An aspartate lies on a helix of 6-pyruvoyltetrahydropterin synthase from Vulcanisaeta, its negative charge set among aromatic and methionine side chains. This surface is the target for a minibinder of 87 residues.

Target sequence: MKFMFSGAHRVRFSDIYGNVHGHNYDVTIRLCVRGRRMLVTDIDKIRREVQGIVNTFDGKYIKSSMESAQGLMPGELVEIPCIPEGATGECVAWYFIDSVMGILSRLGINDVVEVQVIVCDSPMNCFEARSS

Starting binder: SIEKEWEKVKEAGEKAKDIKSQKKALKLIKKLIKRLRKKFPGLFGRFFFVLDAAVEMLEEAIKKGDVAAGKEYVDILVRLQLQLVNQ

Structure prediction before any mutation:
């Protein structure tokens, strides 16, 4: 499954001037299934749930939960669990791992043995997370 | 219920204006984290990792007597726990 959204963030590492900047995020989610194909209706349910989450990110500043609000402009924020330095692509990837695993649990879908999420903030810069 | 326990955490967080009240909020926050782990076995590992880190930061702020930092971490913990409560 593949999704896209536009978001802004800032990641402050100690010796680099981190400014608020925007990306077109590319999110790829792969479900690894054991021994049997998933029902099309289950895939459609998962896709709709994930699209709903992606929509909450679109056009937002992606704030780390531990990031200081100092110097952030007023506006629409989406907050994810991450580090004090800011919302990294790794944290976004893990947010989608946690979200998809939660969706699978709520829907009672047991056929999935691994979830892989790849988040790219540019063609050259990608972050991968796996449930296993 | 977990929702009622979060309401207690929220209320304690709103009142956490000094070190004593922040210690009280911390006890409720830790109790709710244990309930959430039982509700979501093997799920939301990144959320729980960040919750644990924020608890450590709140504990450090309380130890230093840093009331402003303590309030900030209490508010962080209240918001993060709500995300899990709403799952």
């Amino acid at each position: 499954m593949k999704f896209m959204f536009s978001g802004a963030h800032r990641v402050r590492f100690s010796d680099i001037y981190g400014n608020v900047h925007g990306h077109n995020y590319d999110v790829t989610i792969r479900l690894c299934v054991r021994g049997r194909r998933m029902l099309v209706t289950d895939i459609d349910k998962i896709r709709r749930e994930v699209q709903g989450i992606v929509n909450t990110f679109d056009g937002k500043y992606i704030k780390s939960s531990m990031e200081s609000a100092q110097g952030l402009m007023p506006g629409e924020l989406v907050e994810i669990p991450c580090i004090p330095e800011g919302a990294t692509g790794e944290c976004v990837a893990w947010y989608f791992i946690d979200s998809v695993m939660g969706i699978l649990s709520r829907l009672g879908i047991n056929d999935v043995v691994e979830v892989q999420v790849i988040v790219c903030d540019s063609p050259m810069n990608c972050f991968e997370a796996r449930s296993s | 219920s977990i929702e009622k326990e979060w309401e207690k955490v929220k209320e304690a967080g709103e009142k956490a204006k000094d070190i004593k009240s922040q210690k009280k909020a911390l006890k409720l926050i830790k109790k709710l984290i244990k309930r959430l782990r039982k509700k979501f076995p093997g799920l939301f590992g990144r959320f729980f990792f960040v919750l644990d880190a924020a608890v450590e930061m709140l504990e450090e702020a309380i130890k230093k007597g840093d009331v402003a930092a303590g309030k900030e971490y209490v508010d962080i913990l209240v918001r993060l726990q709500l995300q899990l409560v709403n799952q």

The aspartate is Asp98. In the starting design it forms hydrogen bonds with the backbone of binder residues Gly45, Arg46 and Phe47, where helix 3 begins. The preceding binder loop lies against the target's Met101, Gly102 and Ser105, while helix 4 reaches the target's Ser65, Glu79 and Pro81.

All structures and binding outcomes described here come from computational prediction, not measurement. Each candidate is made from, and compared with, the best design so far, called the template. Mutations always refer to the binder.

## Candidate 1: A53V, L80D

A53V with L80D is predicted to weaken binding greatly, leaving no reliable model of the complex. Ala53 has no lasting target contact, but Leu80, in helix 4, rests against the target's Ser65 and Pro81. Aspartate would put a charge against the nonpolar proline ring, a plausible cost, although A53V may contribute.

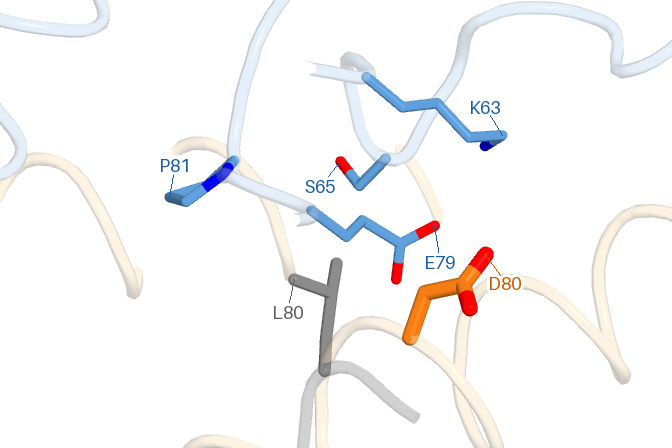
L80D overlaid on the template's pose near target Ser65 and Pro81, with the old side chain gray, the new one orange and target residues blue. Throughout, dashed lines are the polar contacts of just the one model drawn; some don't hold up in repeat predictions, and the text doesn't count them.

## Candidate 2: R37K

What R37K produces is much weaker predicted binding, with no dependable placement on the target. Arg37, in helix 2, makes no persistent target contact, and lysine keeps its positive charge. The contacts do not explain this result.

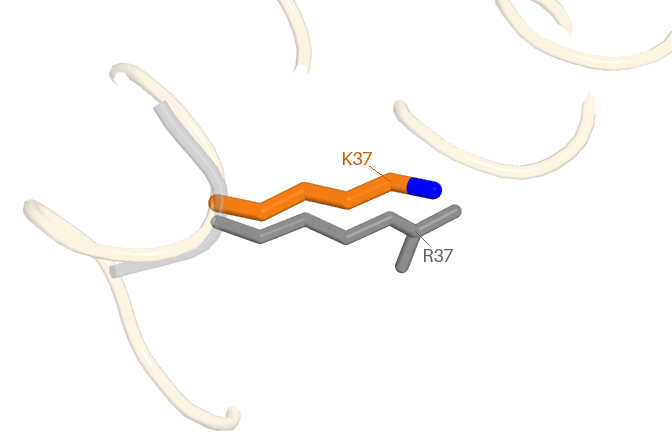
R37K, with no target residue close enough to be drawn.

## Candidate 3: I76V, Q83E

For the I76V and Q83E variant, predicted affinity falls. In helix 4, Ile76 only grazes the target's Ser65 and Met66; valine settles against Ser65, while binder Met57 gains contact with Met66. Gln83 forms a hydrogen bond with the backbone of target Glu79, whereas Glu83 bonds to target Tyr95. Glutamate lacks the amide's hydrogen bond donor and brings like charge toward Glu79, which may outweigh the new contacts.

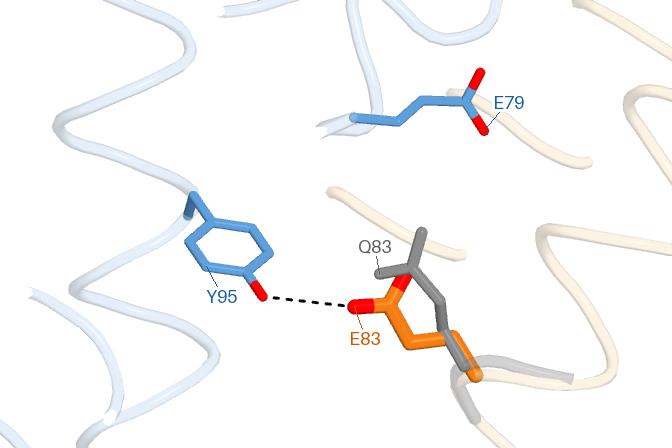
Q83E with target Glu79 and Tyr95.

## Candidate 4: G45A, E72L, Q83K

The short version for G45A, E72L and Q83K is likely much worse binding. The binder no longer takes up a convincing position. In the template, the Gly45 backbone bonds to target Asp98 and Gln83 bonds to the backbone of target Glu79, while Glu72 has no regular partner on the target. Disturbing either bond could matter, but the mutations cannot be judged separately.

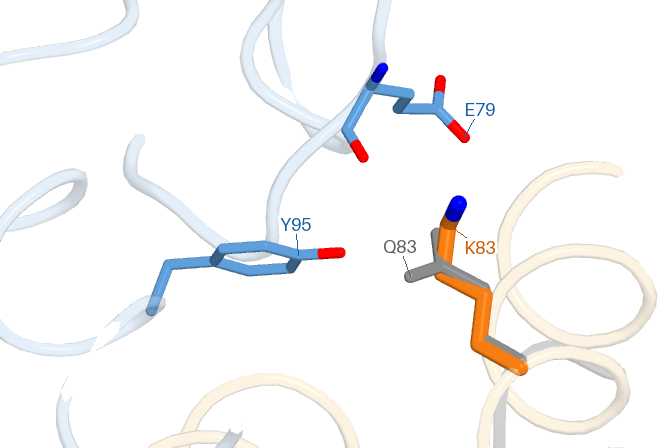
Q83K overlaid on the template's pose, with target Glu79 and Tyr95.

## Candidate 5: L43F, Y73D

In the L43F and Y73D variant, the binder's predicted hold is far weaker, and its placement is uncertain. Leu43, in the loop, lies against the target's Met101 and Ser105, where a phenyl ring may fit poorly. Tyr73 merely brushes target Met66, but replacing it with aspartate could unsettle helix 4.

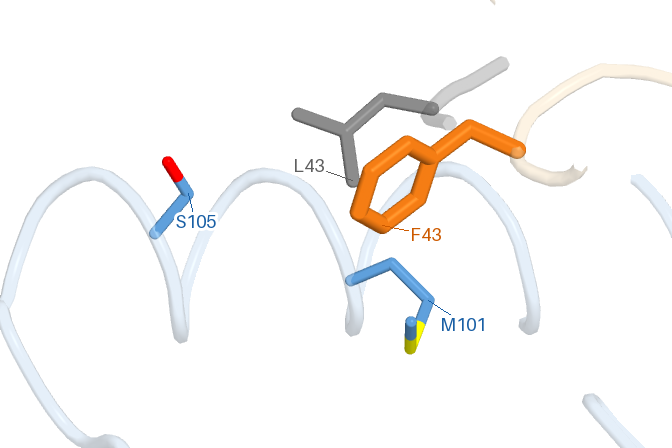
L43F with target Met101 and Ser105.

## Candidate 6: F44R, R79N

F44R with R79N seems to hurt predicted binding badly, and no trustworthy complex emerges. The loop's Phe44 covers target Asp98 and Gly102, where the absence of a glycine side chain leaves room for a flat ring. Arg79, in helix 4, forms a salt bridge with target Glu79, despite the like charge of target Lys63 nearby. The candidate gives up both the ring and the charge needed for that bridge.

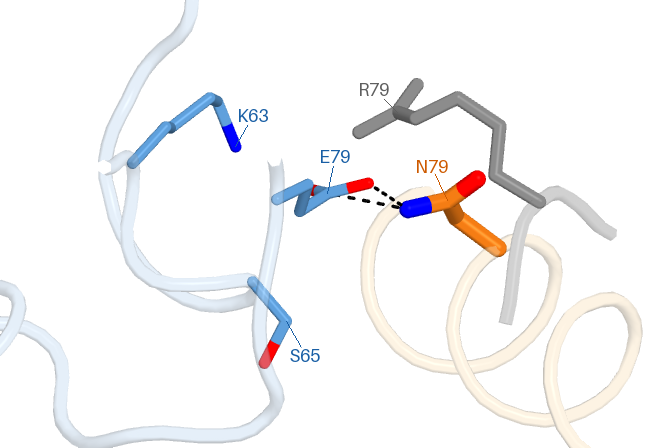
R79N with target Lys63, Ser65 and Glu79.

## Candidate 7: F47M, V50M, A54K

Together, F47M, V50M and A54K are predicted to weaken binding severely, with no well-defined complex. All lie in helix 3. Phe47 contacts the target's Pro81, Tyr95 and Asp98, Val50 contacts Met66 and Pro81, and Ala54 has no consistent partner. Long, flexible replacements may crowd this face, though no single one can be blamed.

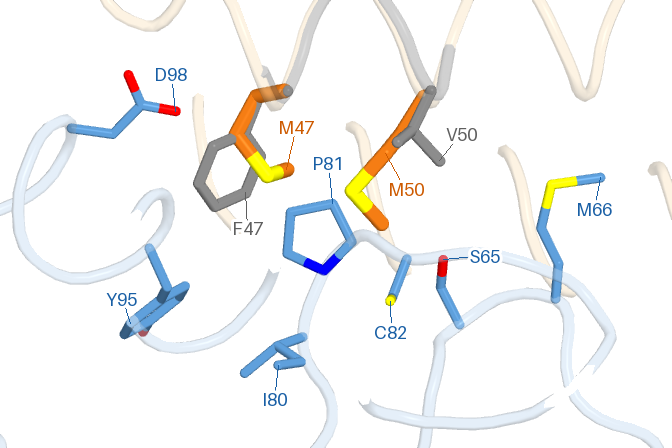
V50M and F47M overlaid on the template's pose, with target Met66, Pro81, Tyr95 and Asp98.

## Candidate 8: F44P, Y73W

What F44P and Y73W produce is far weaker predicted binding, without a credible bound arrangement. Proline removes the ring that covers target Asp98 and Gly102, and restricts the backbone just before helix 3. Tryptophan adds bulk where Tyr73 only skims target Met66. Either could be responsible.

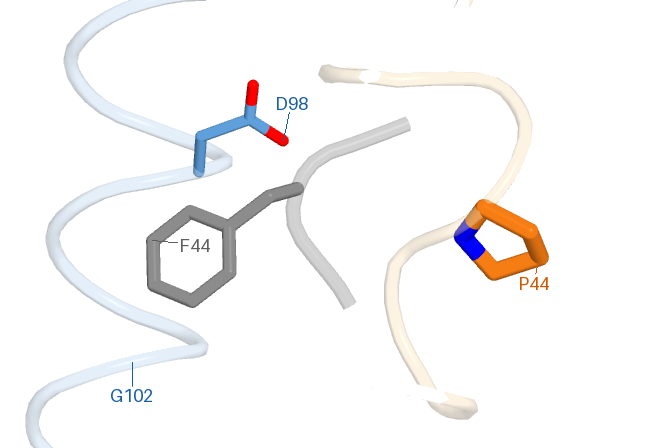
F44P overlaid on the template's pose, with target Asp98 and Gly102.

## Candidate 9: V50E, L80N

For the V50E and L80N variant, predicted affinity falls steeply, and the binder cannot be placed reliably. Val50 and Leu80 both meet target Pro81, with Val50 also touching Met66 and Leu80 touching Ser65. Charged or polar groups would shed water here with little in return, so this patch probably prefers hydrocarbon.

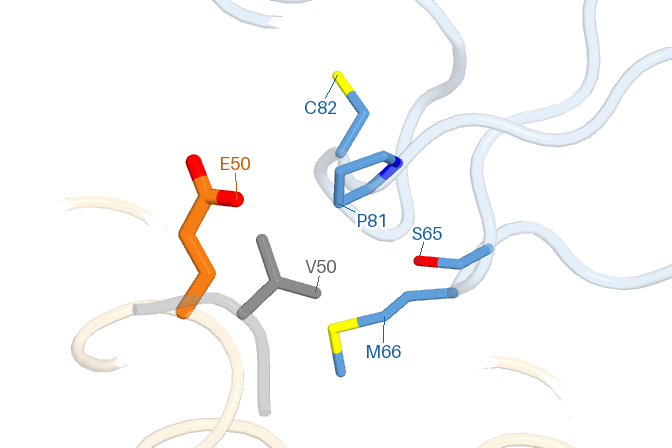
V50E overlaid on the template's pose, with target Met66 and Pro81.

## Candidate 10: R46W

The short version for R46W is likely better binding. Arg46, near the start of helix 3, leans on target Trp94 and bonds through its backbone to Asp98. Tryptophan keeps both interactions, adds packing against target Pro81 and Cys91, and forms a hydrogen bond with the Pro81 backbone. Its indole ring offers a broad nonpolar face and an NH donor, which probably explains the gain.

Elsewhere, binder Arg79 gains a hydrogen bond to the backbone of target Ser65, and binder Val50 loses touch with Met66. This candidate becomes the template.

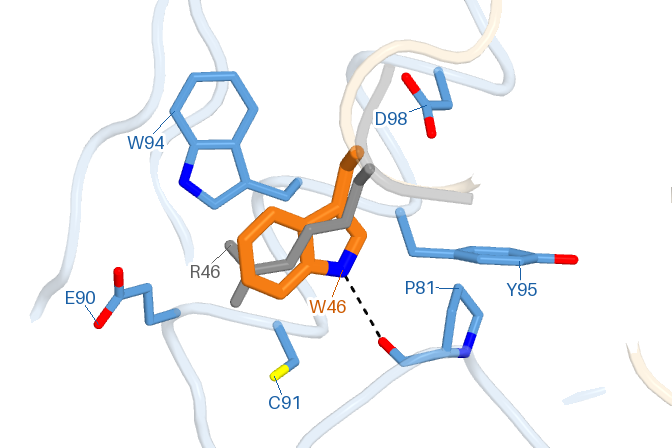
R46W with target Pro81, Cys91, Trp94 and Asp98.

## Candidate 11: L43M, F44D, R79M

In the L43M, F44D and R79M variant, the predicted hold is much weaker, with no settled position on the target. Met43 stays nonpolar where leucine meets target Met101 and Ser105. Asp44, however, would set a negative charge beside target Asp98, and Met79 cannot reproduce arginine's bonds to target Glu79 and Ser65. These two are the likelier causes.

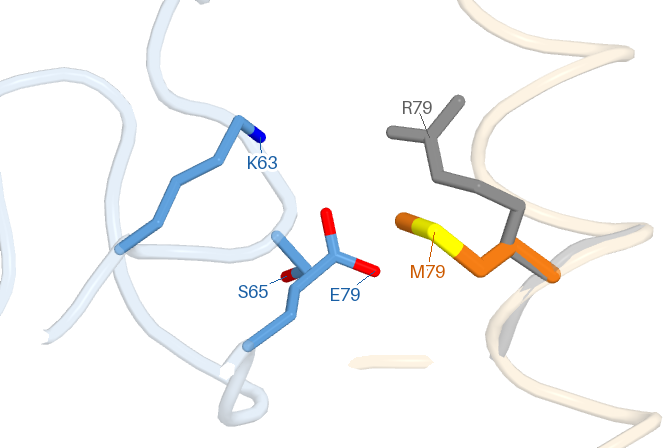
R79M overlaid on the template's pose, with target Lys63, Ser65 and Glu79.

## Candidate 12: E5V, L43V, G45R

E5V, L43V and G45R together seem to matter little for predicted binding. Position 5, in helix 1, has no lasting target contact in either form. Val43 keeps contact with target Met101 but loses Ser105. Arg45 preserves the backbone bond to target Asp98 and adds a hydrogen bond to the backbone of Ser131, so glycine is evidently not required here. Gains and losses may cancel, and the template is unchanged.

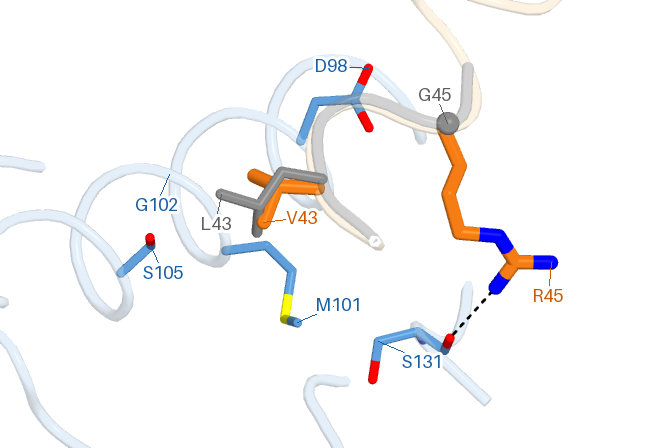
L43V and G45R with target Asp98, Met101, Ser105 and Ser131.

## Candidate 13: I76M, R79M, Q83E

I76M, R79M and Q83E are predicted to weaken binding greatly. Ile76 now rests against target Ser65 and Met66, and methionine retains only the Met66 contact. Neither Met79 nor Glu83 keeps a steady partner, so the salt bridge to target Glu79 and the hydrogen bonds to the Ser65 and Glu79 backbones disappear. Losing the polar attachments of helix 4 probably outweighs any relief from repulsion by target Lys63.

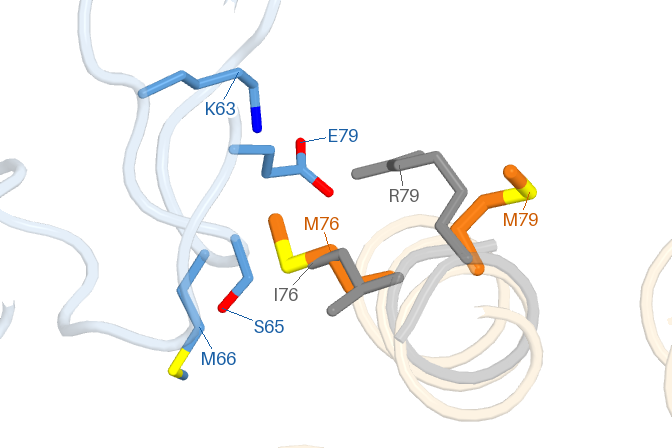
I76M and R79M with target Lys63, Ser65, Met66 and Glu79.

## Candidate 14: Q22N, L43V, L51M

What Q22N, L43V and L51M produce is tighter predicted binding. Positions 22, in helix 2, and 51, in helix 3, make no sustained target contact before or after. Val43 again keeps target Met101 and gives up Ser105, while binder Arg79 adds packing against target Glu79. These small shifts do not clearly explain the gain, and no mutation can be credited alone. All three enter the template.

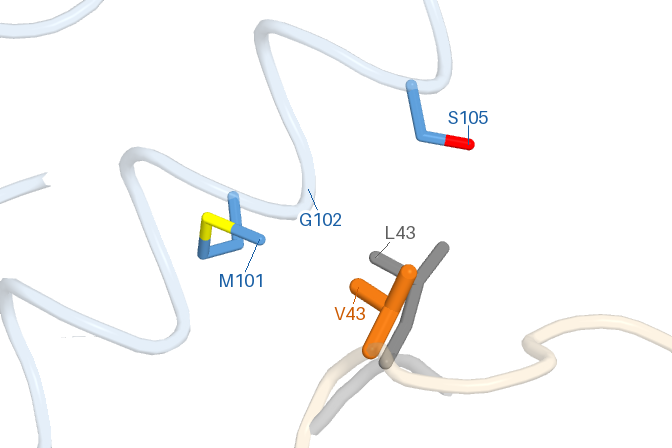
L43V with target Met101, Gly102 and Ser105.

## Candidate 15: V50I, R79P

For the V50I and R79P variant, predicted affinity falls sharply, and the complex is poorly defined. Isoleucine adds just a methylene group where Val50 meets target Pro81. Proline removes arginine's interactions with target Glu79 and Ser65 and tends to break helices, making it the stronger suspect.

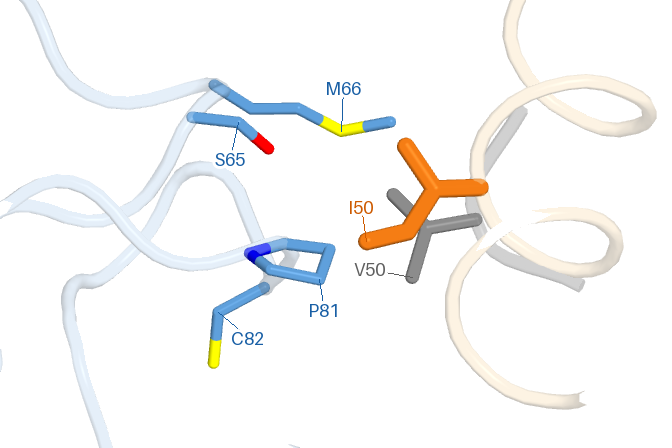
V50I overlaid on the template's pose, with target Met66 and Pro81.

## Candidate 16: F44Y, L80F

The short version for F44Y and L80F is likely much worse binding. Tyr44 still covers target Asp98 and Gly102, and Phe80 still meets Ser65 and Pro81, but binder Ile76 loses its contact with Ser65. So modest a change hardly accounts for the drop. The added hydroxyl or the bulkier residue at 80 may spoil a close fit.

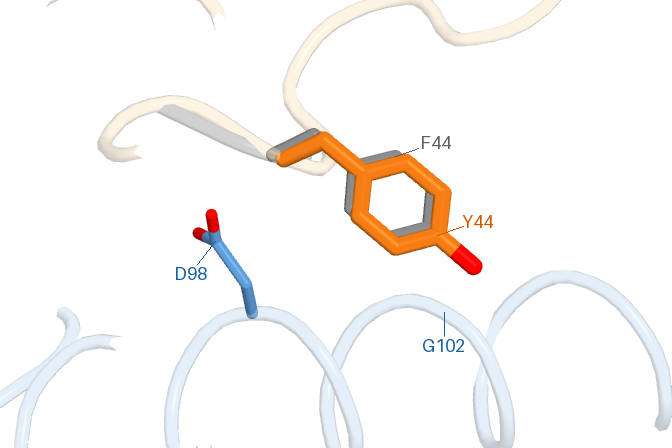
F44Y with target Asp98 and Gly102.

## Candidate 17: G45R, F47T

In the G45R and F47T variant, the predicted hold is stronger. Arg45 keeps the backbone bond to target Asp98 and again reaches the backbone of Ser131. Thr47 gives up phenylalanine's packing against target Tyr95 and Asp98, but retains the Pro81 contact and the backbone bond to Asp98, and adds a side-chain hydrogen bond to that aspartate.

Threonine plausibly suits a spot between a carboxylate and a proline because it carries both a hydroxyl and a methyl group. Its share of the gain is not isolated, however, and both mutations join the template.

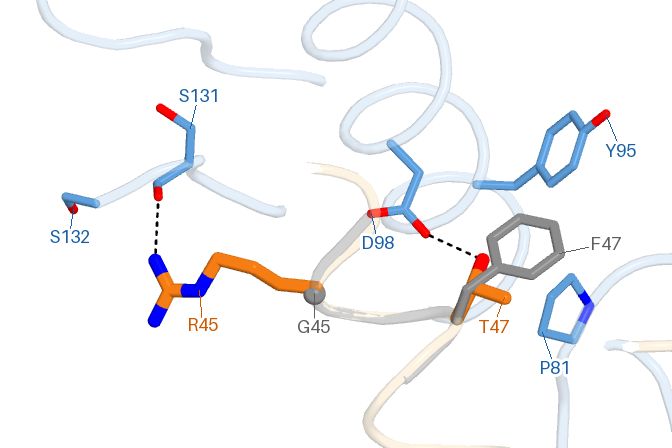
F47T and G45R with target Pro81, Tyr95, Asp98 and Ser131.

## Candidate 18: A54V

A54V seems to make little difference to predicted binding. Ala54, in helix 3, only just reaches target Met66; valine sits more fully against it, and binder Met57 gains contact with it too. Extra nonpolar contact here apparently adds little, and the template stands.

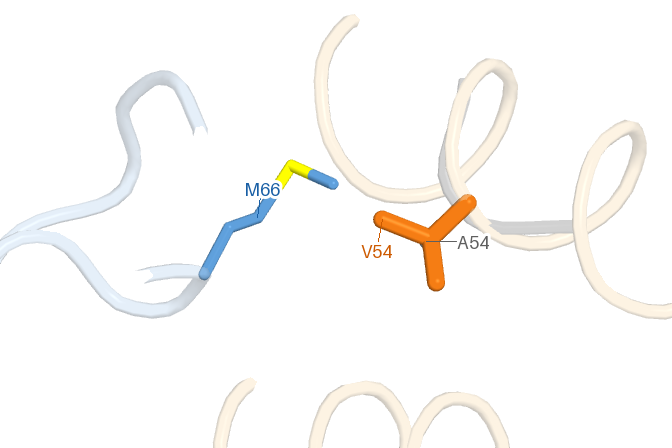
A54V with target Met66.

## The final design

Candidate 17 is the best overall, carrying Q22N, L43V, G45R, R46W, F47T and L51M. It is predicted to bind far better than the starting design, and its interface is modelled with confidence.

Final binder: SIEKEWEKVKEAGEKAKDIKSNKKALKLIKKLIKRLRKKFPGVFRWTFFVMDAAVEMLEEAIKKGDVAAGKEYVDILVRLQLQLVNQ

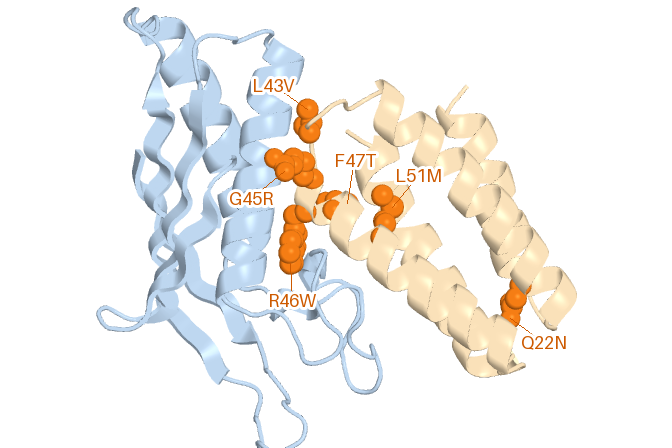
The final complex, with the target pale blue, the binder pale orange and side chains that differ from the start as orange spheres.

The predictions favor a binder that presents the backbone of positions 45 to 47 to target Asp98, probably pairing the free NH groups of a helix's first turn with the carboxylate. Tryptophan at 46 has the clearest individual support, meeting target Cys91 and Trp94 and bonding to the Pro81 backbone. Arginine at 45 and threonine at 47 are favored as a pair, supplying hydrogen bonds to the target's Ser131 backbone and Asp98.

Around this center, the predictions favor nonpolar side chains of modest size: Val43 against target Met101, Val50 and Leu80 against Pro81, and Ile76 against Met66. They also favor keeping Phe44 over target Gly102, and Arg79 and Gln83 as partners for the side chain and backbone of target Glu79.

The changes to avoid are polar groups at 50 and 80, replacement of Phe44 or Arg79, and glutamate at 83, although these warnings all rest on combined mutations. Residues outside the interface also call for care, since R37K alone is predicted to weaken binding greatly.